# Fitting a helical minibinder to riboflavin kinase

A protein surface that mixes oily side chains with exposed backbone poses a double problem. A binder must cover the nonpolar parts while finding partners for the polar groups it takes away from water. Here that surface belonged to riboflavin kinase from Betaproteobacteria, and the binder was a 76-residue helical protein. Every structure and binding outcome below was computed, and none came from an experiment.

Target sequence: MLSTATSLELEGEVAPGLGEGSRFTAIDWVIAEFRRKLGFIPWPGTFNLRMRGDAWDWARTRLRTATGIAITPRDGFCAAKCFGVHIAGHLTGAVVFPEMPDYPDDKFEIVAPLPIREALGLQDGDLVNLRLDLAMSARSNAAAA

Starting binder: MSEREERLIRRMRRRIRELMREIGFYDDYIEESLIQQFRFDLFIYGVDDEEEREVLREFLREARIILRRMKRRRRR

Computed backbone of the complex, before any changes:
């Protein structure tokens, strides 16, 4: 079955993380979920972007109803869903959206196999083009089994 | 992951080791992270038989840029 192109072009501003991503990606069940469902072992931490503007506001409405790839929660964590995202035209990561009511509207956290900032030479405040893939769930068969 | 894809991954690991030796950047963690990135690329995009050489070449081109950048940023 051919998937239709369902991608969103976005721009985000590189922002600092406060260590939450490093703790999240170091948890064994989290690593297992990424490995099983997305096929990679995450580099510790998240690549964080601050998002703004009408294009992002519209994208958020699309993302709330999109299926994505579910990260099944354990140990009191909330559920989350992921989408593939192509970063700056060079690397692919997985953007993670926790299903919690107080998650900031402008936050965009990417889990990836590489340390994205270092790999792409990015610093806080840099603007980054993103291509978000809403159809990724159709290709989520785990090959790691 | 198909047998063909696993073969490509083994080939990519050898190529990345060679590239890291050429550049003079030795980091087992970054080597493994590059392999994980290649796995993810194959997971998301797949690869046709006719395109295997191009897929390997393009990934190695990006990996070279990344490794050179990392080497520069980690030196004092």
């Amino acid at each position: 079955m051919l998937s239709t192109a369902t991608s969103l072009e976005l721009e985000g501003e590189v922002a600092p993380g406060l260590g939450e991503g490093s703790r999240f990606t170091a948890i064994d069940w989290v690593i297992a979920e990424f490995r099983r469902k997305l096929g990679f072992i995450p580099w510790p931490g998240t690549f964080n972007l601050r998002m703004r503007g009408d294009a992002w506001d519209w994208a958020r409405t699309r993302l709330r109803t999109a299926t994505g790839i579910a990260i099944t929660p354990r140990d009191g964590f909330c559920a989350a869903k992921c989408f593939g995202v192509h970063i700056a035209g060079h690397l692919t990561g997985a953007v993670v959206f926790p299903e919690m009511p107080d998650y900031p509207d402008d936050k965009f956290e990417i889990v990836a196999p590489l340390p994205i900032r270092e790999a792409l030479g990015l610093q806080d405040g840099d603007l980054v083009n993103l291509r978000l893939d809403l159809a990724m769930s159709a290709r989520s068969n785990a090959a790691a089994a | 992951m198909s047998e063909r894809e696993e073969r490509l991954i083994r080939r990519m690991r050898r190529r990345i080791r060679e590239l890291m030796r050429e550049i003079g950047f030795y980091d087992d963690y970054i080597e493994e992270s590059l392999i994980q990135q290649f796995r993810f690329d194959l997971f998301i995009y797949g690869v046709d038989d006719e395109e295997e050489r191009e897929v390997l070449r393009e990934f190695l081109r990006e990996a070279r840029i990344i490794l050179r950048r990392m080497k520069r940023r980690r030196r004092r």

The binder's second helix lay across target L38, F40, T92, P113 and L114, while its third met target H90 and the stretch from P115 to L120. Each trial mutated the baseline, meaning the best design so far, initially the starting binder. Mutations always refer to the binder.

## Trial 1: I to Q at position 44, M to Y at position 70

For I to Q at 44 with M to Y at 70, the predicted binding verdict was strongly unfavorable. Binder I44 had rested against target T92 and M136, and M70 against target P115, E118 and A119. No reliable complex emerged, so the added polarity and added bulk could not be judged separately.

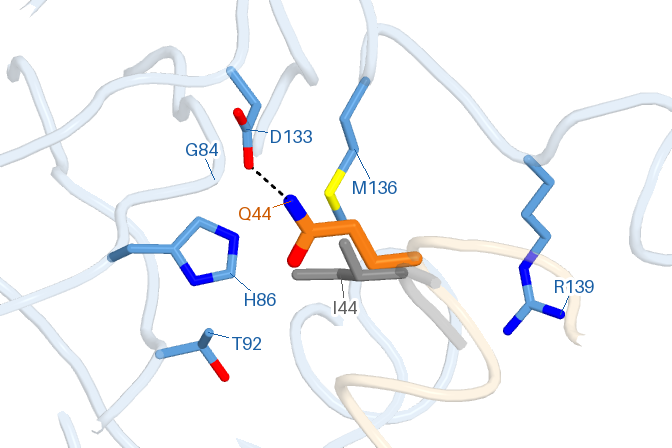
I to Q at 44 near target T92 and M136, with the old side chain gray, the new one orange and target residues blue. Only one of the repeated predictions is pictured each time, with dashes for its possible hydrogen bonds; the text goes by what most predictions agree on, which may be fewer bonds.

## Trial 2: Q to R at position 36, R to N at position 69

Q to R at 36 with R to N at 69 came out behind the baseline in the prediction. Binder R36 lost glutamine's hydrogen bond to the target I41 backbone and its contact with target F40. N69 kept a bond to the target A119 backbone but no longer reached L120. Either loss could have mattered.

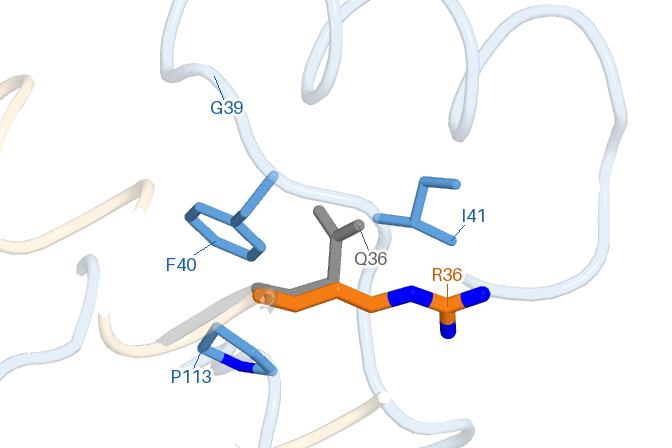
Q to R at 36 beside target F40, I41 and P113.

## Trial 3: M to A at position 70

With M to A at 70 in place, the modelled binder fell far short of the baseline. Methionine had reached from the third helix to target P115, E118 and A119, whereas alanine made no lasting contact. A long, flexible nonpolar chain probably suited that gap.

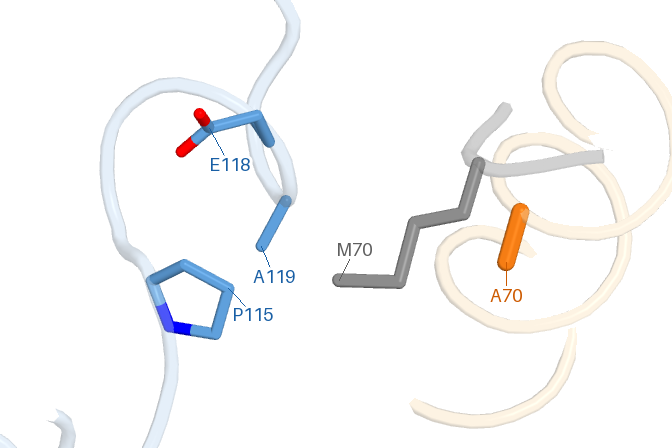
M to A at 70 facing target P115, E118 and A119.

## Trial 4: F to T at position 40

Consider F to T at 40, which sharply lowered predicted affinity. The binder's ring had nestled among target L38, F40, T92, G93 and P113. Threonine yielded no dependable placement, plausibly because a small polar group could not fill that space.

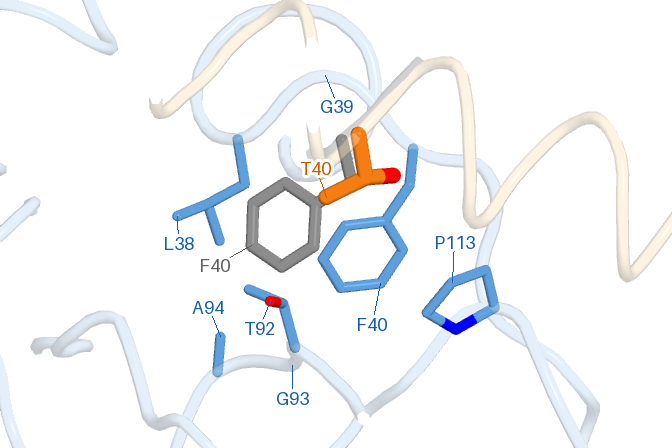
F to T at 40 among target L38, F40, T92 and P113.

## Trial 5: I to Q at position 44, R to E at position 74

For I to Q at 44 with R to E at 74, the computed verdict was unfavorable. Binder Q44 still touched target M136 but lost T92 and a backbone hydrogen bond to R139. Reversing the charge at 74 removed the salt bridge to target E118. Their separate costs remained unknown.

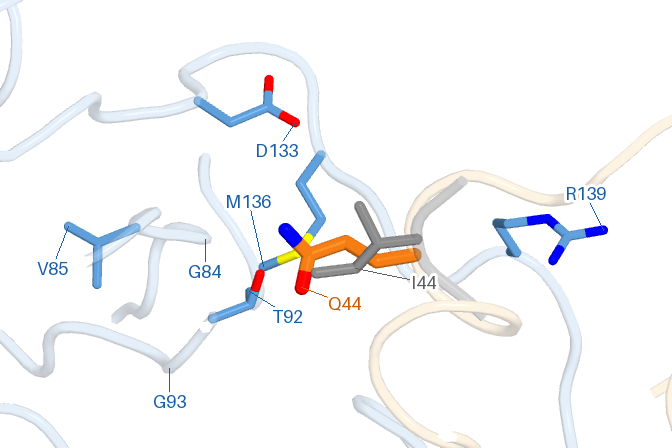
I to Q at 44 near target T92, M136 and R139.

## Trial 6: Y to R at position 29, Y to K at position 45

Y to R at 29 with Y to K at 45 was predicted to finish ahead of the baseline. Binder R29 lay against target W43 as tyrosine had, and arginine can pair well with aromatic rings. K45 gave up hydrogen bonds to target T92 and R139, while binder D41 gained one to T92. These contacts did not clearly explain the gain or credit either mutation. Both were carried forward.

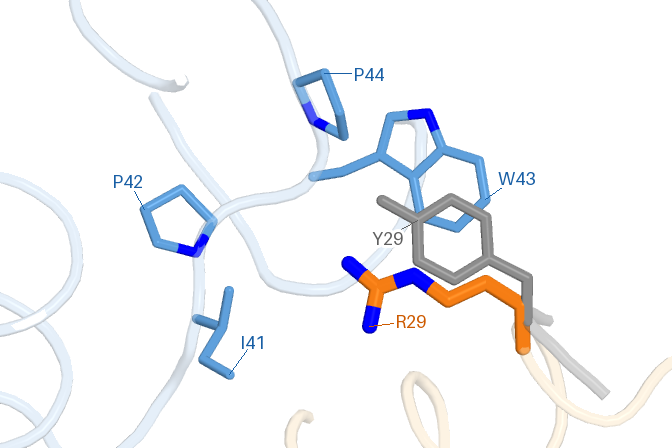
Y to R at 29 beside target W43.

## Trial 7: S to G at position 33

With S to G at 33, the binder was expected to outbind the baseline. Serine had hydrogen-bonded to the target P113 backbone, whereas glycine only grazed P113 and L114. Binder R73 newly met target G121. Removing the side chain may have let the helices settle differently, though the contacts left the cause uncertain. G33 joined the baseline.

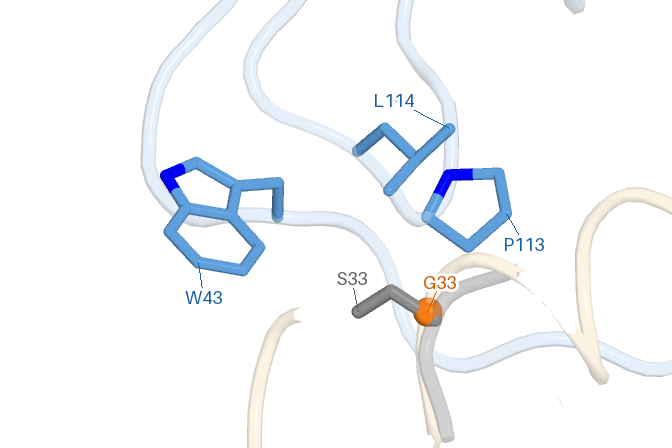
S to G at 33 near target P113 and L114.

## Trial 8: R to Y at position 69

R to Y at 69 lowered the computed affinity. Arginine had bonded to the target A119 backbone and leaned on L120. Tyrosine touched only target G121, which binder R73 no longer reached. The rigid ring seemed a poor substitute for a long, flexible hydrogen-bond donor.

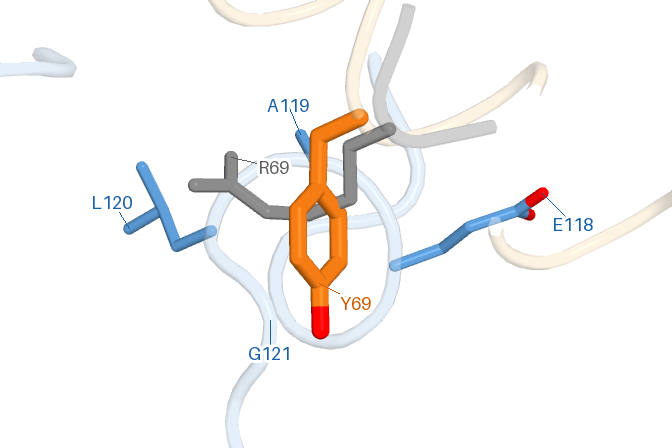
R to Y at 69 beside target A119, L120 and G121.

## Trial 9: E to N at position 22, F to R at position 43

For E to N at 22 with F to R at 43, the modelled verdict was heavily unfavorable. Binder F43 had covered target L38, I69 and S140, whereas R43 hydrogen-bonded to S140 and the K37 and L38 backbone. The binder shifted, bringing its previously uninvolved position 22, on the first helix, against target A119. The new bonds apparently did not compensate, though neither mutation was isolated.

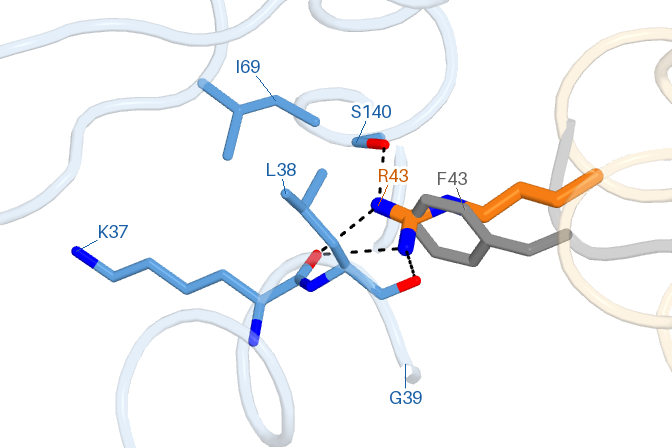
F to R at 43 near target K37, L38, I69 and S140.

## Trial 10: I to L at position 44

I to L at 44 came out about level with the baseline in the prediction. Leucine kept the contact with target M136 and added G84, T92 and a backbone bond to R139. Elsewhere, binder F43 lost target L38 and binder R73 lost target G121, perhaps offsetting those gains. I44 stayed.

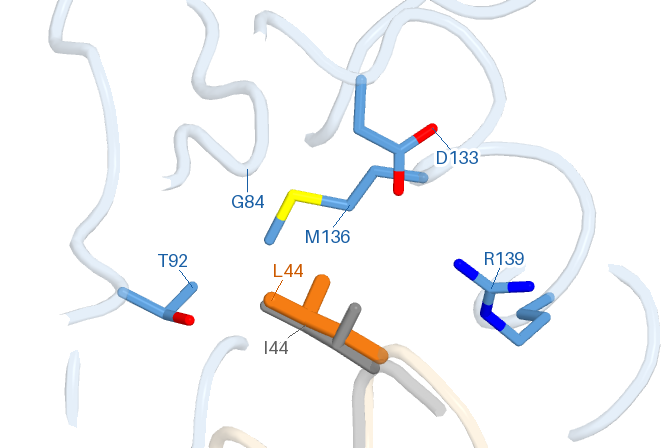
I to L at 44 among target G84, T92 and M136.

## Trial 11: L to E at position 34

With L to E at 34, the binder was predicted to underperform the baseline badly. Binder L34 had sat against target L114, and glutamate left no trustworthy complex. Burying a charge against leucine would likely be costly.

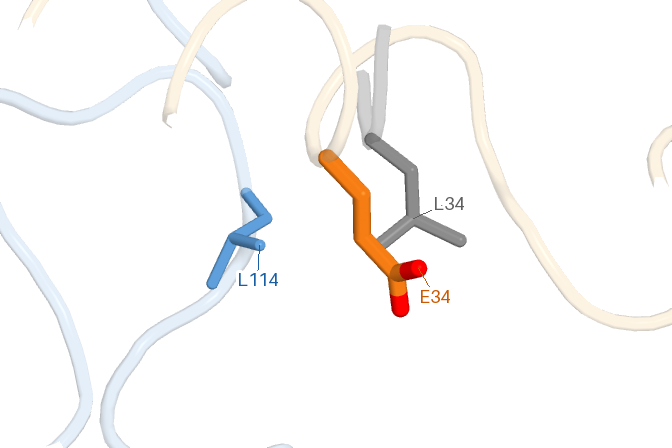
L to E at 34 facing target L114.

## Trial 12: E to Y at position 62

Consider E to Y at 62, for which predicted affinity dropped. Glutamate had both touched and hydrogen-bonded to target H90. Tyrosine kept only the touch, suggesting that the polar pairing mattered.

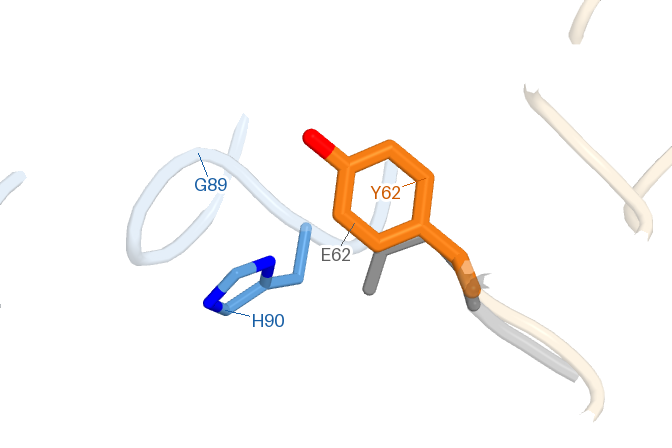
E to Y at 62 beside target H90.

## Trial 13: L to K at position 34, D to S at position 41

For L to K at 34 with D to S at 41, the predicted verdict was strongly unfavorable, with no reliable binding arrangement. Binder D41 had only brushed target T92. Trial 11 made a charge facing target L114 the likelier cause, although serine's share was unresolved.

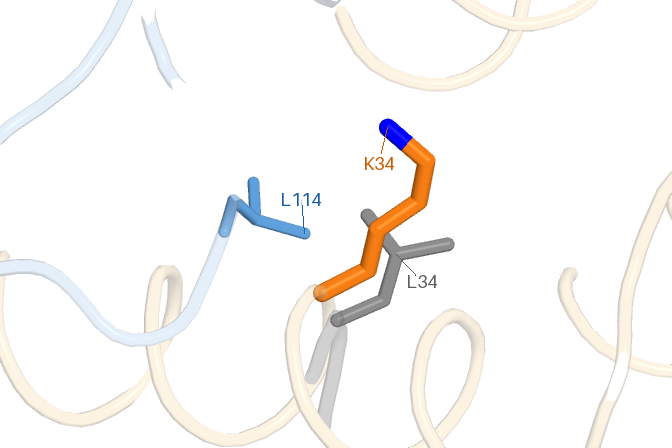
L to K at 34 facing target L114.

## Trial 14: F to Y at position 40

F to Y at 40 was computed to run about even with the baseline. Tyrosine preserved the ring's contacts with target L38, F40, T92, G93 and A94, adding M136 and a hydrogen bond to the G93 backbone. That bond may merely have repaid the cost of taking the hydroxyl out of water. Binder F40 stayed.

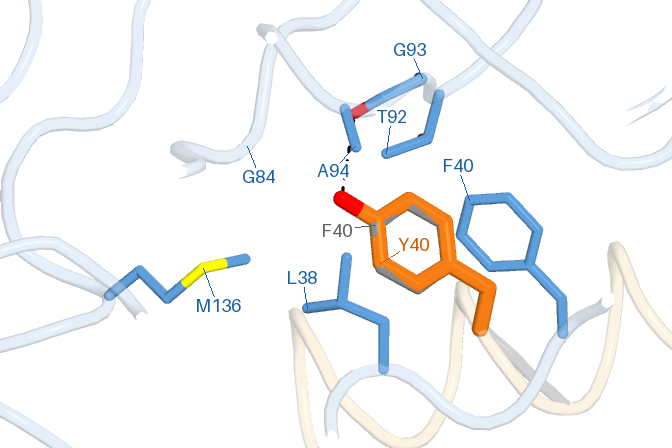
F to Y at 40 among target L38, F40, G93 and M136.

## Trial 15: Q to R at position 36, F to W at position 40

With Q to R at 36 and F to W at 40, the modelled binder trailed the baseline. R36 again lost the bond to the target I41 backbone. Tryptophan reached target M136 and bonded to the T92 backbone but lost G93 and A94. It may have been too large, but the accompanying arginine prevented a clean test.

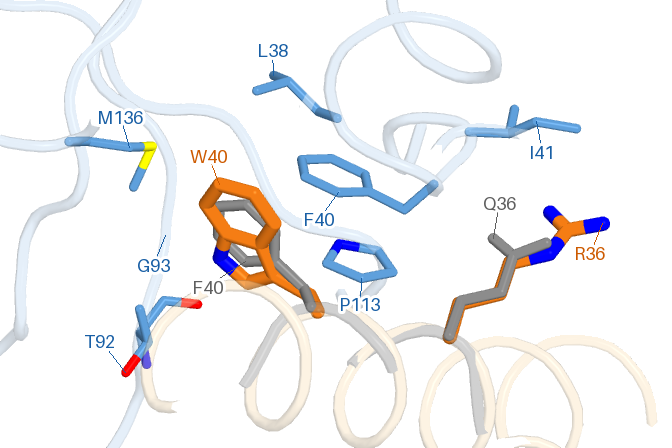
F to W at 40 and Q to R at 36 near target F40, I41, T92 and P113.

## Trial 16: F to N at position 40

F to N at 40 greatly reduced expected affinity. Asparagine traded the ring's packing for hydrogen bonds to target T92 and R139, and binder F43 lost target L38 and I69. Together with threonine and tyrosine, this suggested that a polar group was tolerated here when a ring still filled the pocket.

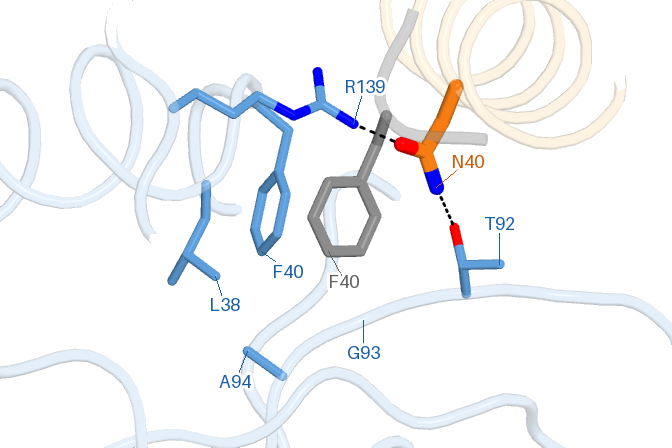
F to N at 40 near target L38, T92 and R139.

## What the target wanted from a binder

The best design came from trial 7 and carried Y to R at 29, S to G at 33 and Y to K at 45. It was predicted to bind better than the start, with a confidently modelled interface.

Final binder: MSEREERLIRRMRRRIRELMREIGFYDDRIEEGLIQQFRFDLFIKGVDDEEEREVLREFLREARIILRRMKRRRRR

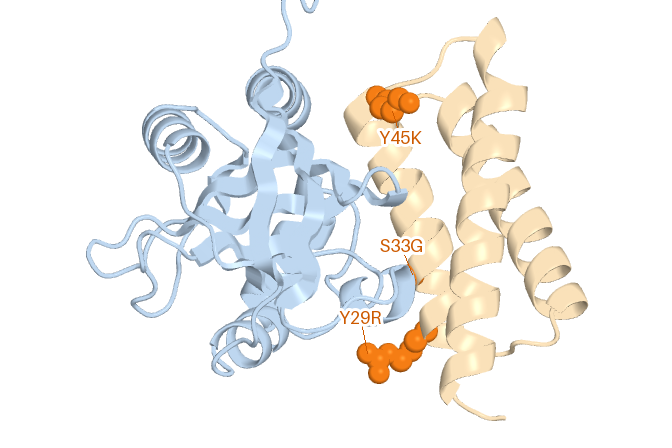
The final complex, with the target pale blue, the binder pale orange and side chains that differ from the start as orange spheres.

The predictions favored a nonpolar core on the binder: F or Y at 40 in the pocket by target L38 and F40, L at 34 against target L114, and M at 70 beside target P115. Either I or L served at 44, near target M136.

Around that core they favored E at 62 for target H90, R at 69 for the target A119 backbone, and G over S at 33. Support for binder Q36, F43 and R74, and for R29 with K45, came only from paired mutations. Binder I30 and Q37 also lined the interface but went untested.

The predictions argued against small polar residues at 40, charge at 34 and shortening 70 to alanine. New hydrogen bonds did not make up for lost nonpolar packing.